The starting design is an 83-residue minibinder that lays its first and third helices against a largely helical surface of the plasmid mobilization relaxosome protein MobC from Helicobacter.

Target sequence: MKKDNFLIFRLNTKDLEKITQDSKKLNLTKSQLLRLYIHNKKLSATLATFAKNVEFNNAMLNELSRIAGNINQIAYRLNIDSTTNLDSINEFKKEAMQTKKIFALMAQNIKESNKKLDNLKG

Starting binder: MSEEDIEELKKLVEESIERLDEILKENGYSEEERESTKKSLRSQMEKAPKDKKASVKSLASVLASAVAGVAAAFISFNKRLLQ

The two are predicted to dock like this:
Amino acid sequence: MKKDNFLIFRLNTKDLEKITQDSKKLNLTKSQLLRLYIHNKKLSATLATFAKNVEFNNAMLNELSRIAGNINQIAYRLNIDSTTNLDSINEFKKEAMQTKKIFALMAQNIKESNKKLDNLKG
Amino acid sequence: MSEEDIEELKKLVEESIERLDEILKENGYSEEERESTKKSLRSQMEKAPKDKKASVKSLASVLASAVAGVAAAFISFNKRLLQ
Repeated sequence: MKKDNFLIFRLNTKDLEKITQDSKKLNLTKSQLLRLYIHNKKLSATLATFAKNVEFNNAMLNELSRIAGNINQIAYRLNIDSTTNLDSINEFKKEAMQTKKIFALMAQNIKESNKKLDNLKG
Repeated sequence: MSEEDIEELKKLVEESIERLDEILKENGYSEEERESTKKSLRSQMEKAPKDKKASVKSLASVLASAVAGVAAAFISFNKRLLQ
């Protein structure tokens, strides 16, 4: 998009603080935020989308925390028990496969989130 | 426990390291930071095993490290979204 025009105006302190806070919250420049207001009448829907993305990431982080605990337990059993190697290997395979799956879901979600952020900035 | 089992585990862990790299890239980590991380994890995998039990424990440590790296990256990302 070609940006050939300038707009200069004054804001009271309250409005400046608000736009500064909102632009920081969304990781946008003030210019990008103002363009968002001009082109996107659904800023609250955009914020709801980002909140849902945070909720998804937190759910995935909780699953990863459980996997990390399971991996530590497997390592502990390998240290103290010479007779359970097959069970420990199968459990490790399960945790490794689940890790790969969760990592793929998180990577896809952050790519989609970054595309939405890039579209807002453009 | 067979050598095929160990090789399958190595493949799964290696795939997780590549996914960690993708996640770090999308979170703005530099190519240098990402390559250093991958080199460190792969070095742990390469040096570890003279026996199969030690191999599995080393792979478990590498995978736990990759999980911790992803968690740290997303905690930082989530904080930026909420601020």

On binder helix 1, L9 and L12 cover the target between I89 and M97, with acidic side chains pairing with target K93 and K100. Helix 3 sets L63 against target I71, F92, A96 and T99, and F74 against target N57, L61 and M106. All structures and outcomes here are computed, not measured. Each design makes changes to the incumbent, the best binder so far, and is compared with it.

What happens when the starting binder takes M1P, L20V and A71L?

Result: The combination is predicted to be deleterious, and the start remains the incumbent. At the binder's tip, proline keeps target I89 and adds T84. V20 sits more firmly on target F103, and L71 fills out against target L61 and L64. Binder A66 loses F103, but the contacts mostly grow and do not readily explain the setback.

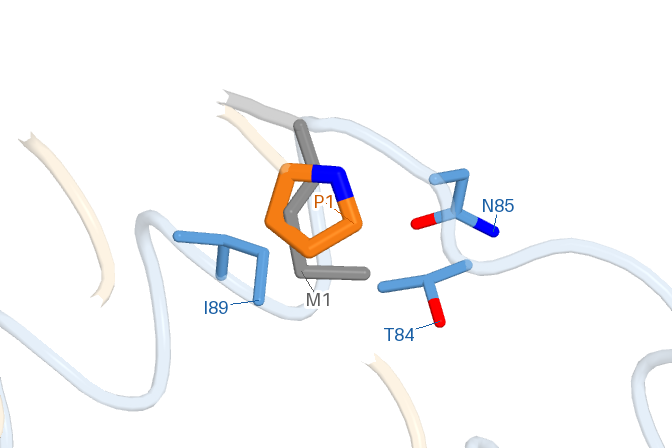
M1P beside target T84, N85 and I89, with the old side chain gray, the new one orange and target residues blue. Here and below, any dashes link polar atoms that lie close in one sampled model; only those that persist from model to model count as bonds in the text.

How do N78L and R80W, late in helix 3, fare?

Result: They are predicted to be deleterious and are dropped. Binder N78 only grazes target V54 and N57, whereas leucine settles against V54. Neither side chain at position 80 holds a steady target contact. Trading polar residues for hydrophobic ones may be costly where little gets buried.

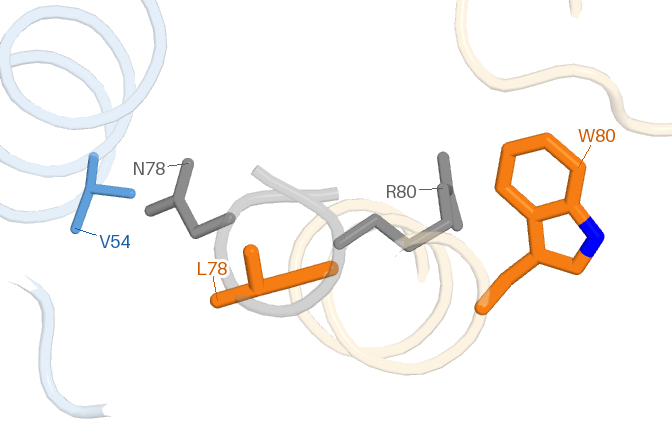
N78L and R80W with target V54, the old binder overlaid on the new pose.

What follows from L63F and F74M, both within the interface?

Result: The pair is predicted to be neutral, so the incumbent stands. F63 meets the same target residues as leucine, and flexible M74 keeps the phenylalanine's partners while adding target I110. Binder N78 gains target N57, but helix 1 gives up packing on target K100 and F103 and a hydrogen bond to N114. Gains and losses may cancel.

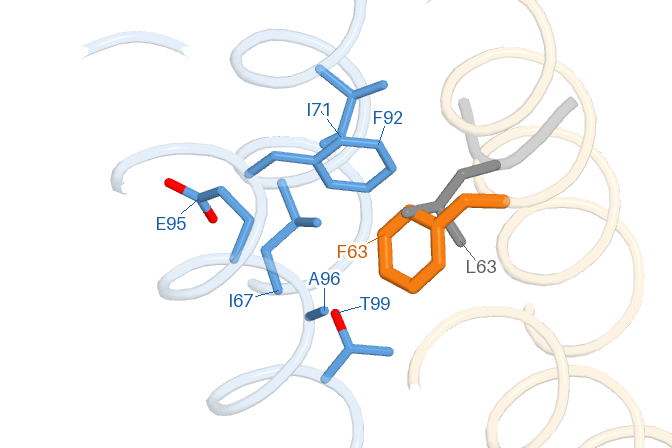
L63F among target I67, I71, F92, A96 and T99.

What is the effect of M45A, V70A and F74Y?

Result: This design is predicted to be beneficial and becomes the incumbent. Y74 retains the old ring's packing, adds target M60 and I110, and hydrogen-bonds to target N57 and N109. Tyrosine plausibly suits a hydrophobic patch with a polar rim, though its contribution is not isolated.

The smaller A70 keeps target F103 but releases M106, which binder I23 now reaches. Position 45, in helix 2, has no steady target contact either way. Elsewhere, binder L20 gains F103 as V67 loses it, N78 gains target N57, and E26 loses a hydrogen bond to target N114.

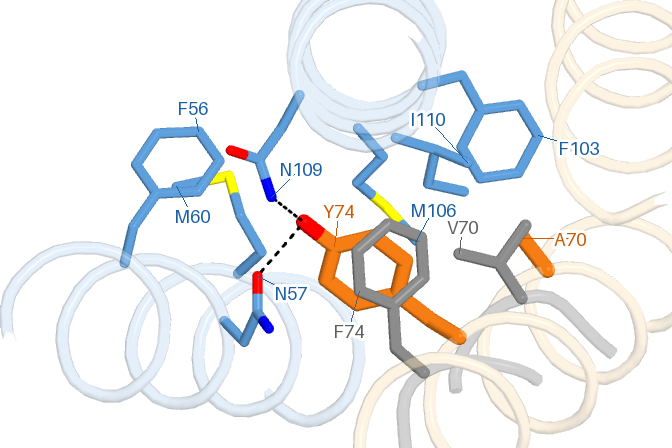
F74Y and V70A with target N57, M60, F103, M106, N109 and I110.

How does the binder respond to K53R and L59A in helix 3?

Result: The prediction is strongly deleterious, and neither is kept. Binder K53 hydrogen-bonds to the backbone of target L78 and D81; arginine keeps the L78 bond but loses D81, lying along S82 and N85. A59 still touches target F92 with much less side chain, and binder D5 leaves target I89. A poorer backbone fit, thinner cover over F92, or both could be responsible.

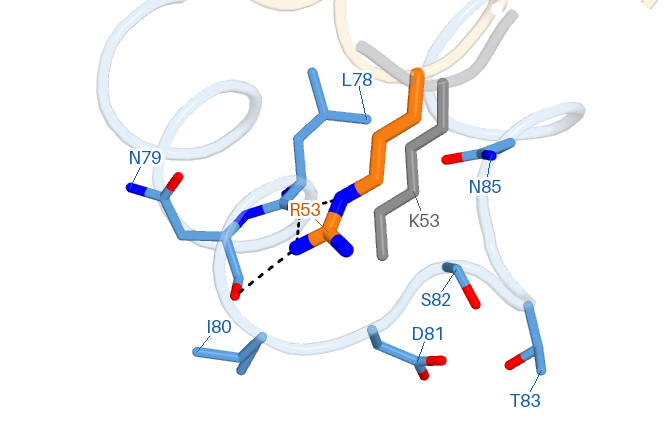
K53R beside target L78, N79, D81, S82 and N85.

What do I75Y and R80L do?

Result: Together they are predicted to be deleterious, leaving the incumbent in place. Binder I75 rests on target L61, which the larger tyrosine only brushes. Leucine at 80, like arginine, finds no steady partner, so it may just add exposed hydrophobic surface.

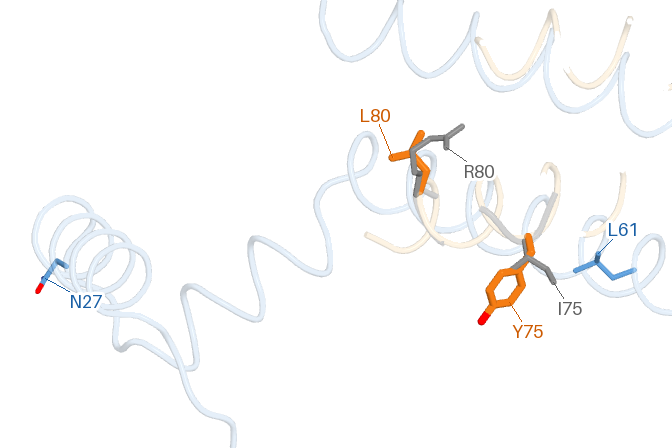
R80L and I75Y with target N27 and L61.

What comes of pairing A66L with F77N?

Result: A strongly deleterious effect is predicted, and both are discarded. Leucine at 66 touches target F103 just as alanine does. Binder F77 lies across target I110 and S113, while asparagine keeps only I110. Nearby, binder Y74 loses target M60 and N78 loses target N57. Removing the ring probably loosens this end of the interface, although crowding by L66 could contribute.

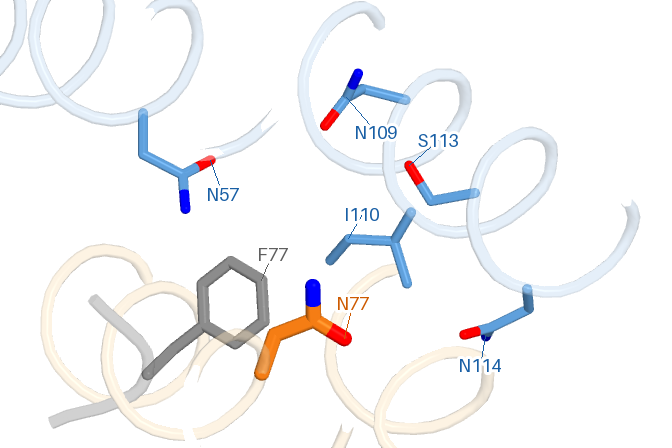
F77N near target N57, N109, I110, S113 and N114.

How do R19K and E22F in helix 1 compare with the incumbent?

Result: They are predicted to be deleterious and go no further. Binder R19 stretches over target K100, F103 and A104, but lysine reaches only F103. F22 skims target A107 as lightly as glutamate does. The charge at 19 is unchanged, so arginine's reach and broad, flat end may be what matters.

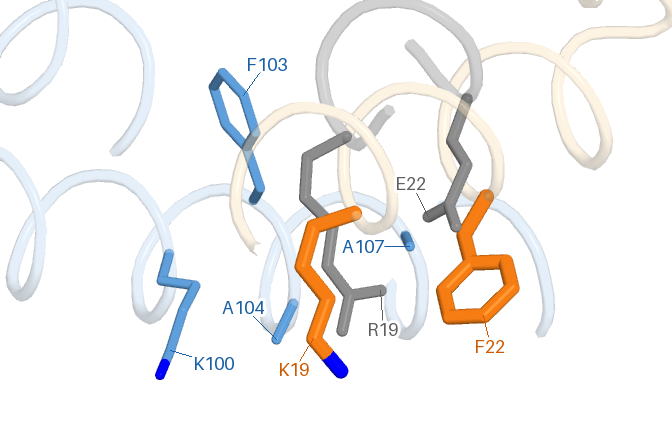
R19K and E22F with target K100, F103, A104 and A107.

What about L20F with Q83N?

Result: These changes are predicted to be neutral and are not adopted. Phenylalanine at 20 meets target F103, as leucine already does, and the binder's last residue has no steady contact in either form. The aromatic ring appears to offer little that leucine lacks.

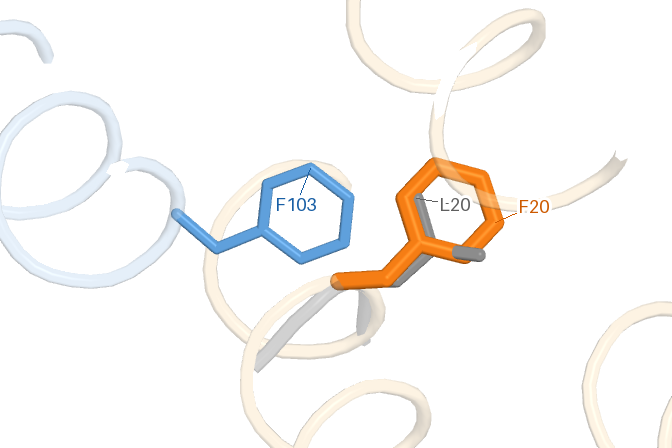
L20F next to target F103.

What happens with A60V and I75T in helix 3?

Result: The pair is predicted to be beneficial, giving a new incumbent. V60 keeps alanine's contact with target F92 and extends to target A75, suggesting that its extra methyl groups fill spare hydrophobic space. T75 only grazes target L61, as Y75 did, so isoleucine's packing there seems dispensable. The two contributions cannot be separated.

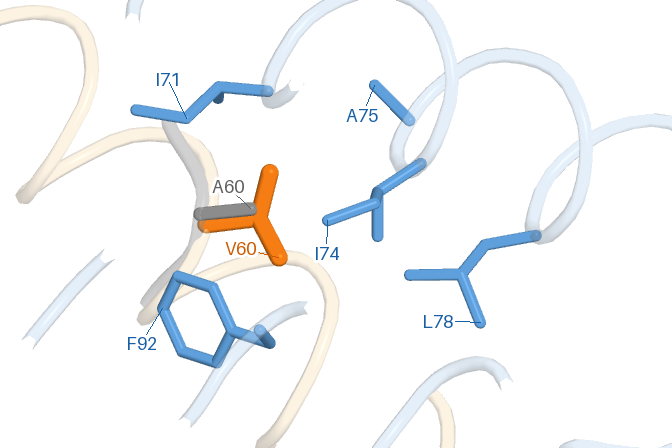
A60V among target I71, I74, A75, L78 and F92.

Where do L12Q and V56P lead?

Result: They are predicted to be strongly deleterious, and the incumbent stays. Binder L12 lies on target K93, A96 and M97, and V56 on target I89; with the changes, the binder has no reliable modelled placement. Glutamine brings a polar amide into a packed site, and proline removes a backbone hydrogen-bond donor from helix 3. Either could undo the fit.

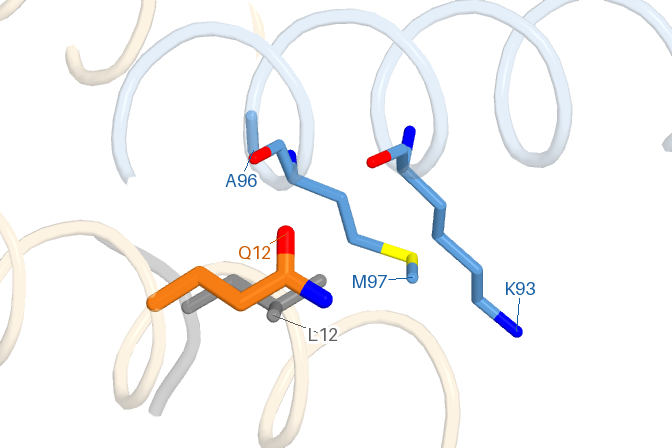
L12Q with target K93, A96 and M97, the variant overlaid on the earlier pose.

What is the outcome of V67A, A71Q and L81V?

Result: The prediction is deleterious, so none carries forward. Binder V67 sits against target L64, while alanine only skims L64 and F103. Q71 gains packing on L64, and V81 turns a faint touch on target F50 into a firmer one. These gains may not repay the loss of valine's hydrophobic bulk at 67.

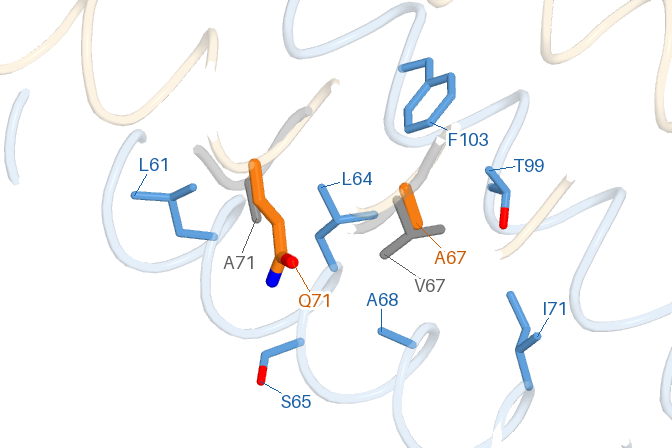
V67A and A71Q with target L61, L64, A68 and F103.

What do G69L and A71T bring to helix 3?

Result: They are predicted to be beneficial, and this design takes over as incumbent. Position 69 has no steady target contact before or after, T71 brushes target L61 and L64 as alanine did, and binder Y74 loses target M60. The contacts do not explain the gain. Leucine favors helices more than glycine does, so it may steady the binder itself.

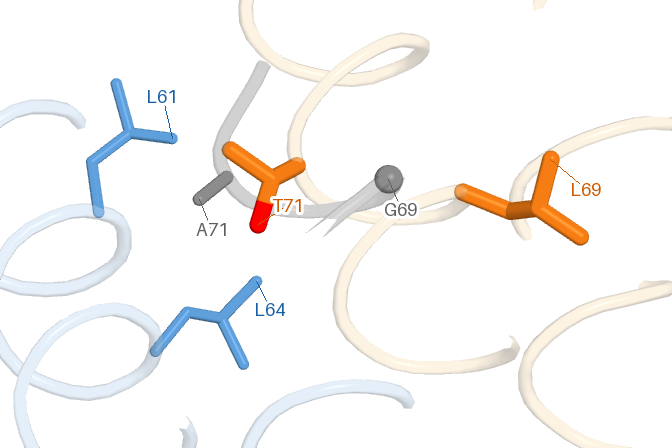
A71T and G69L with target L61 and L64.

How does the binder fare with S16Y, E26N and L63K?

Result: The set is predicted to be strongly deleterious and is rejected. No dependable pose emerges, leaving only the old contacts as clues. Lysine puts a charge where binder L63 nestles among target I71, F92, A96 and T99, a site where phenylalanine kept the same contacts. Tyrosine may overfill the space where binder S16 skims target A96, T99, K100 and F103. N26 also shortens a side chain that lies on target I110 and K111.

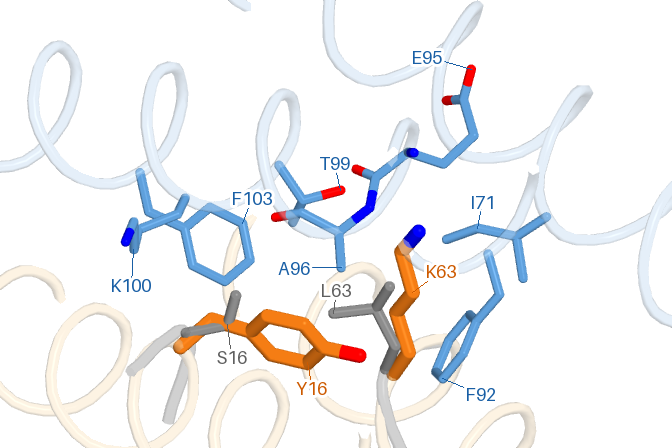
L63K and S16Y with target I71, F92, A96, T99, K100 and F103.

What follows from E26I in helix 1 and L81Y in helix 3?

Result: A deleterious effect is predicted, and the incumbent is retained. I26 keeps target I110 but loses K111 and the backbone hydrogen bond with target N114. Y81 replaces leucine's glancing contacts with packing on target F50 and a hydrogen bond to target N53, while binder E22 gains target A107 and a salt bridge to K111. The polar contacts at 26 may be worth more than these additions.

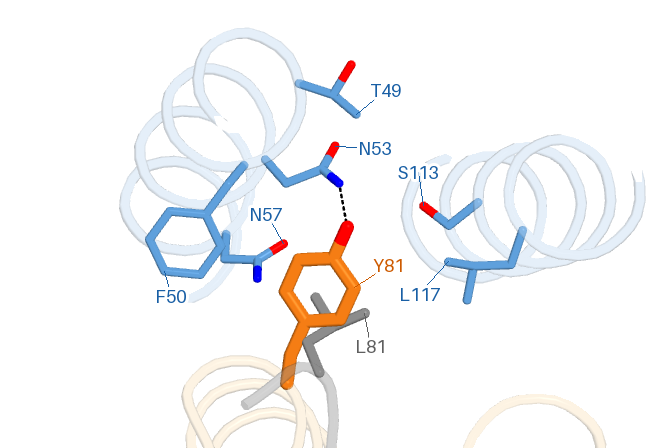
L81Y near target F50, N53, N57, S113 and L117.

What is the effect of L9N, E22A and L82Q?

Result: They are predicted to be strongly deleterious and are not kept. The complex cannot be modelled with confidence. In the incumbent, L9 fits against target I89, F92 and K93, L82 rests on target L28, and E22 hardly meets target A107. Making both leucines polar probably removes useful hydrophobic packing, with L9 the likelier cause given its broader contact.

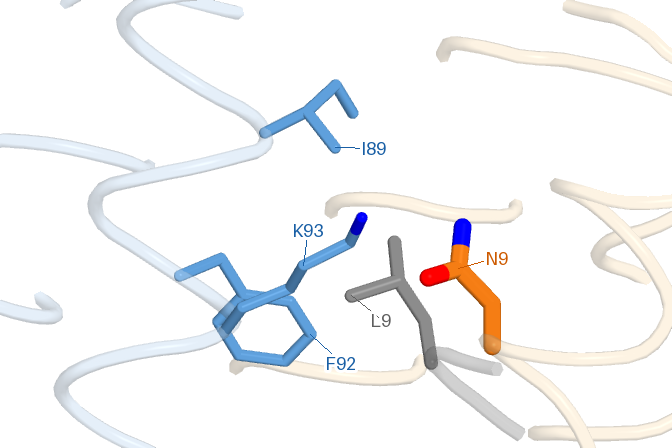
L9N with target I89, F92 and K93, the variant overlaid on the earlier pose.

The best design overall carries M45A, A60V, G69L, V70A, A71T, F74Y and I75T. Together these are predicted to be strongly beneficial relative to the start, and the interface is modelled with confidence.

Final binder: MSEEDIEELKKLVEESIERLDEILKENGYSEEERESTKKSLRSQAEKAPKDKKASVKSLVSVLASAVALATAAYTSFNKRLLQ

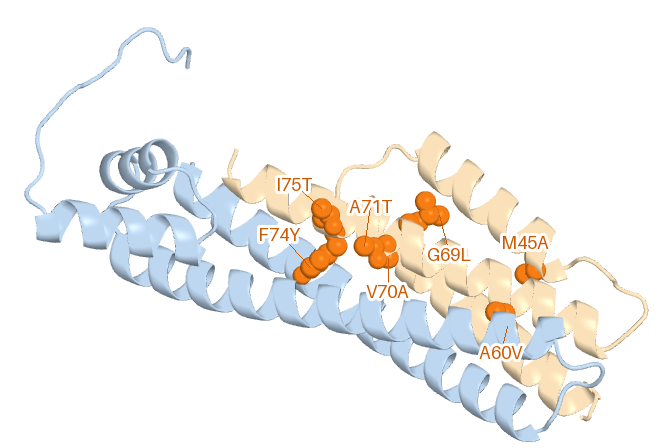
The final complex, with the target pale blue, the binder pale orange and side chains that differ from the start as orange spheres.

Although the changes were only tested in groups, the predictions favor continuous hydrophobic cover along this target. Binder L9, L12, V56, L59, V60 and L63 serve the region around target I89, F92 and A96. Binder R19, L20 and I23, with small alanines at 66 and 70, surround target F103, and V67 covers target L64. Further along, the favored side chains are a tyrosine at 74 that both packs and bonds to target N57 and N109, and an aromatic ring at 77 over target I110.

At the edges, the predictions favor keeping binder K53 for the target's backbone, E26 near target K111 and N114, and acidic residues facing target K93 and K100. Leucine in place of glycine may help support helix 3. They disfavor polar or charged replacements at 9, 12, 63 and 77, proline within helix 3, and added hydrophobic surface that finds no steady partner on the target.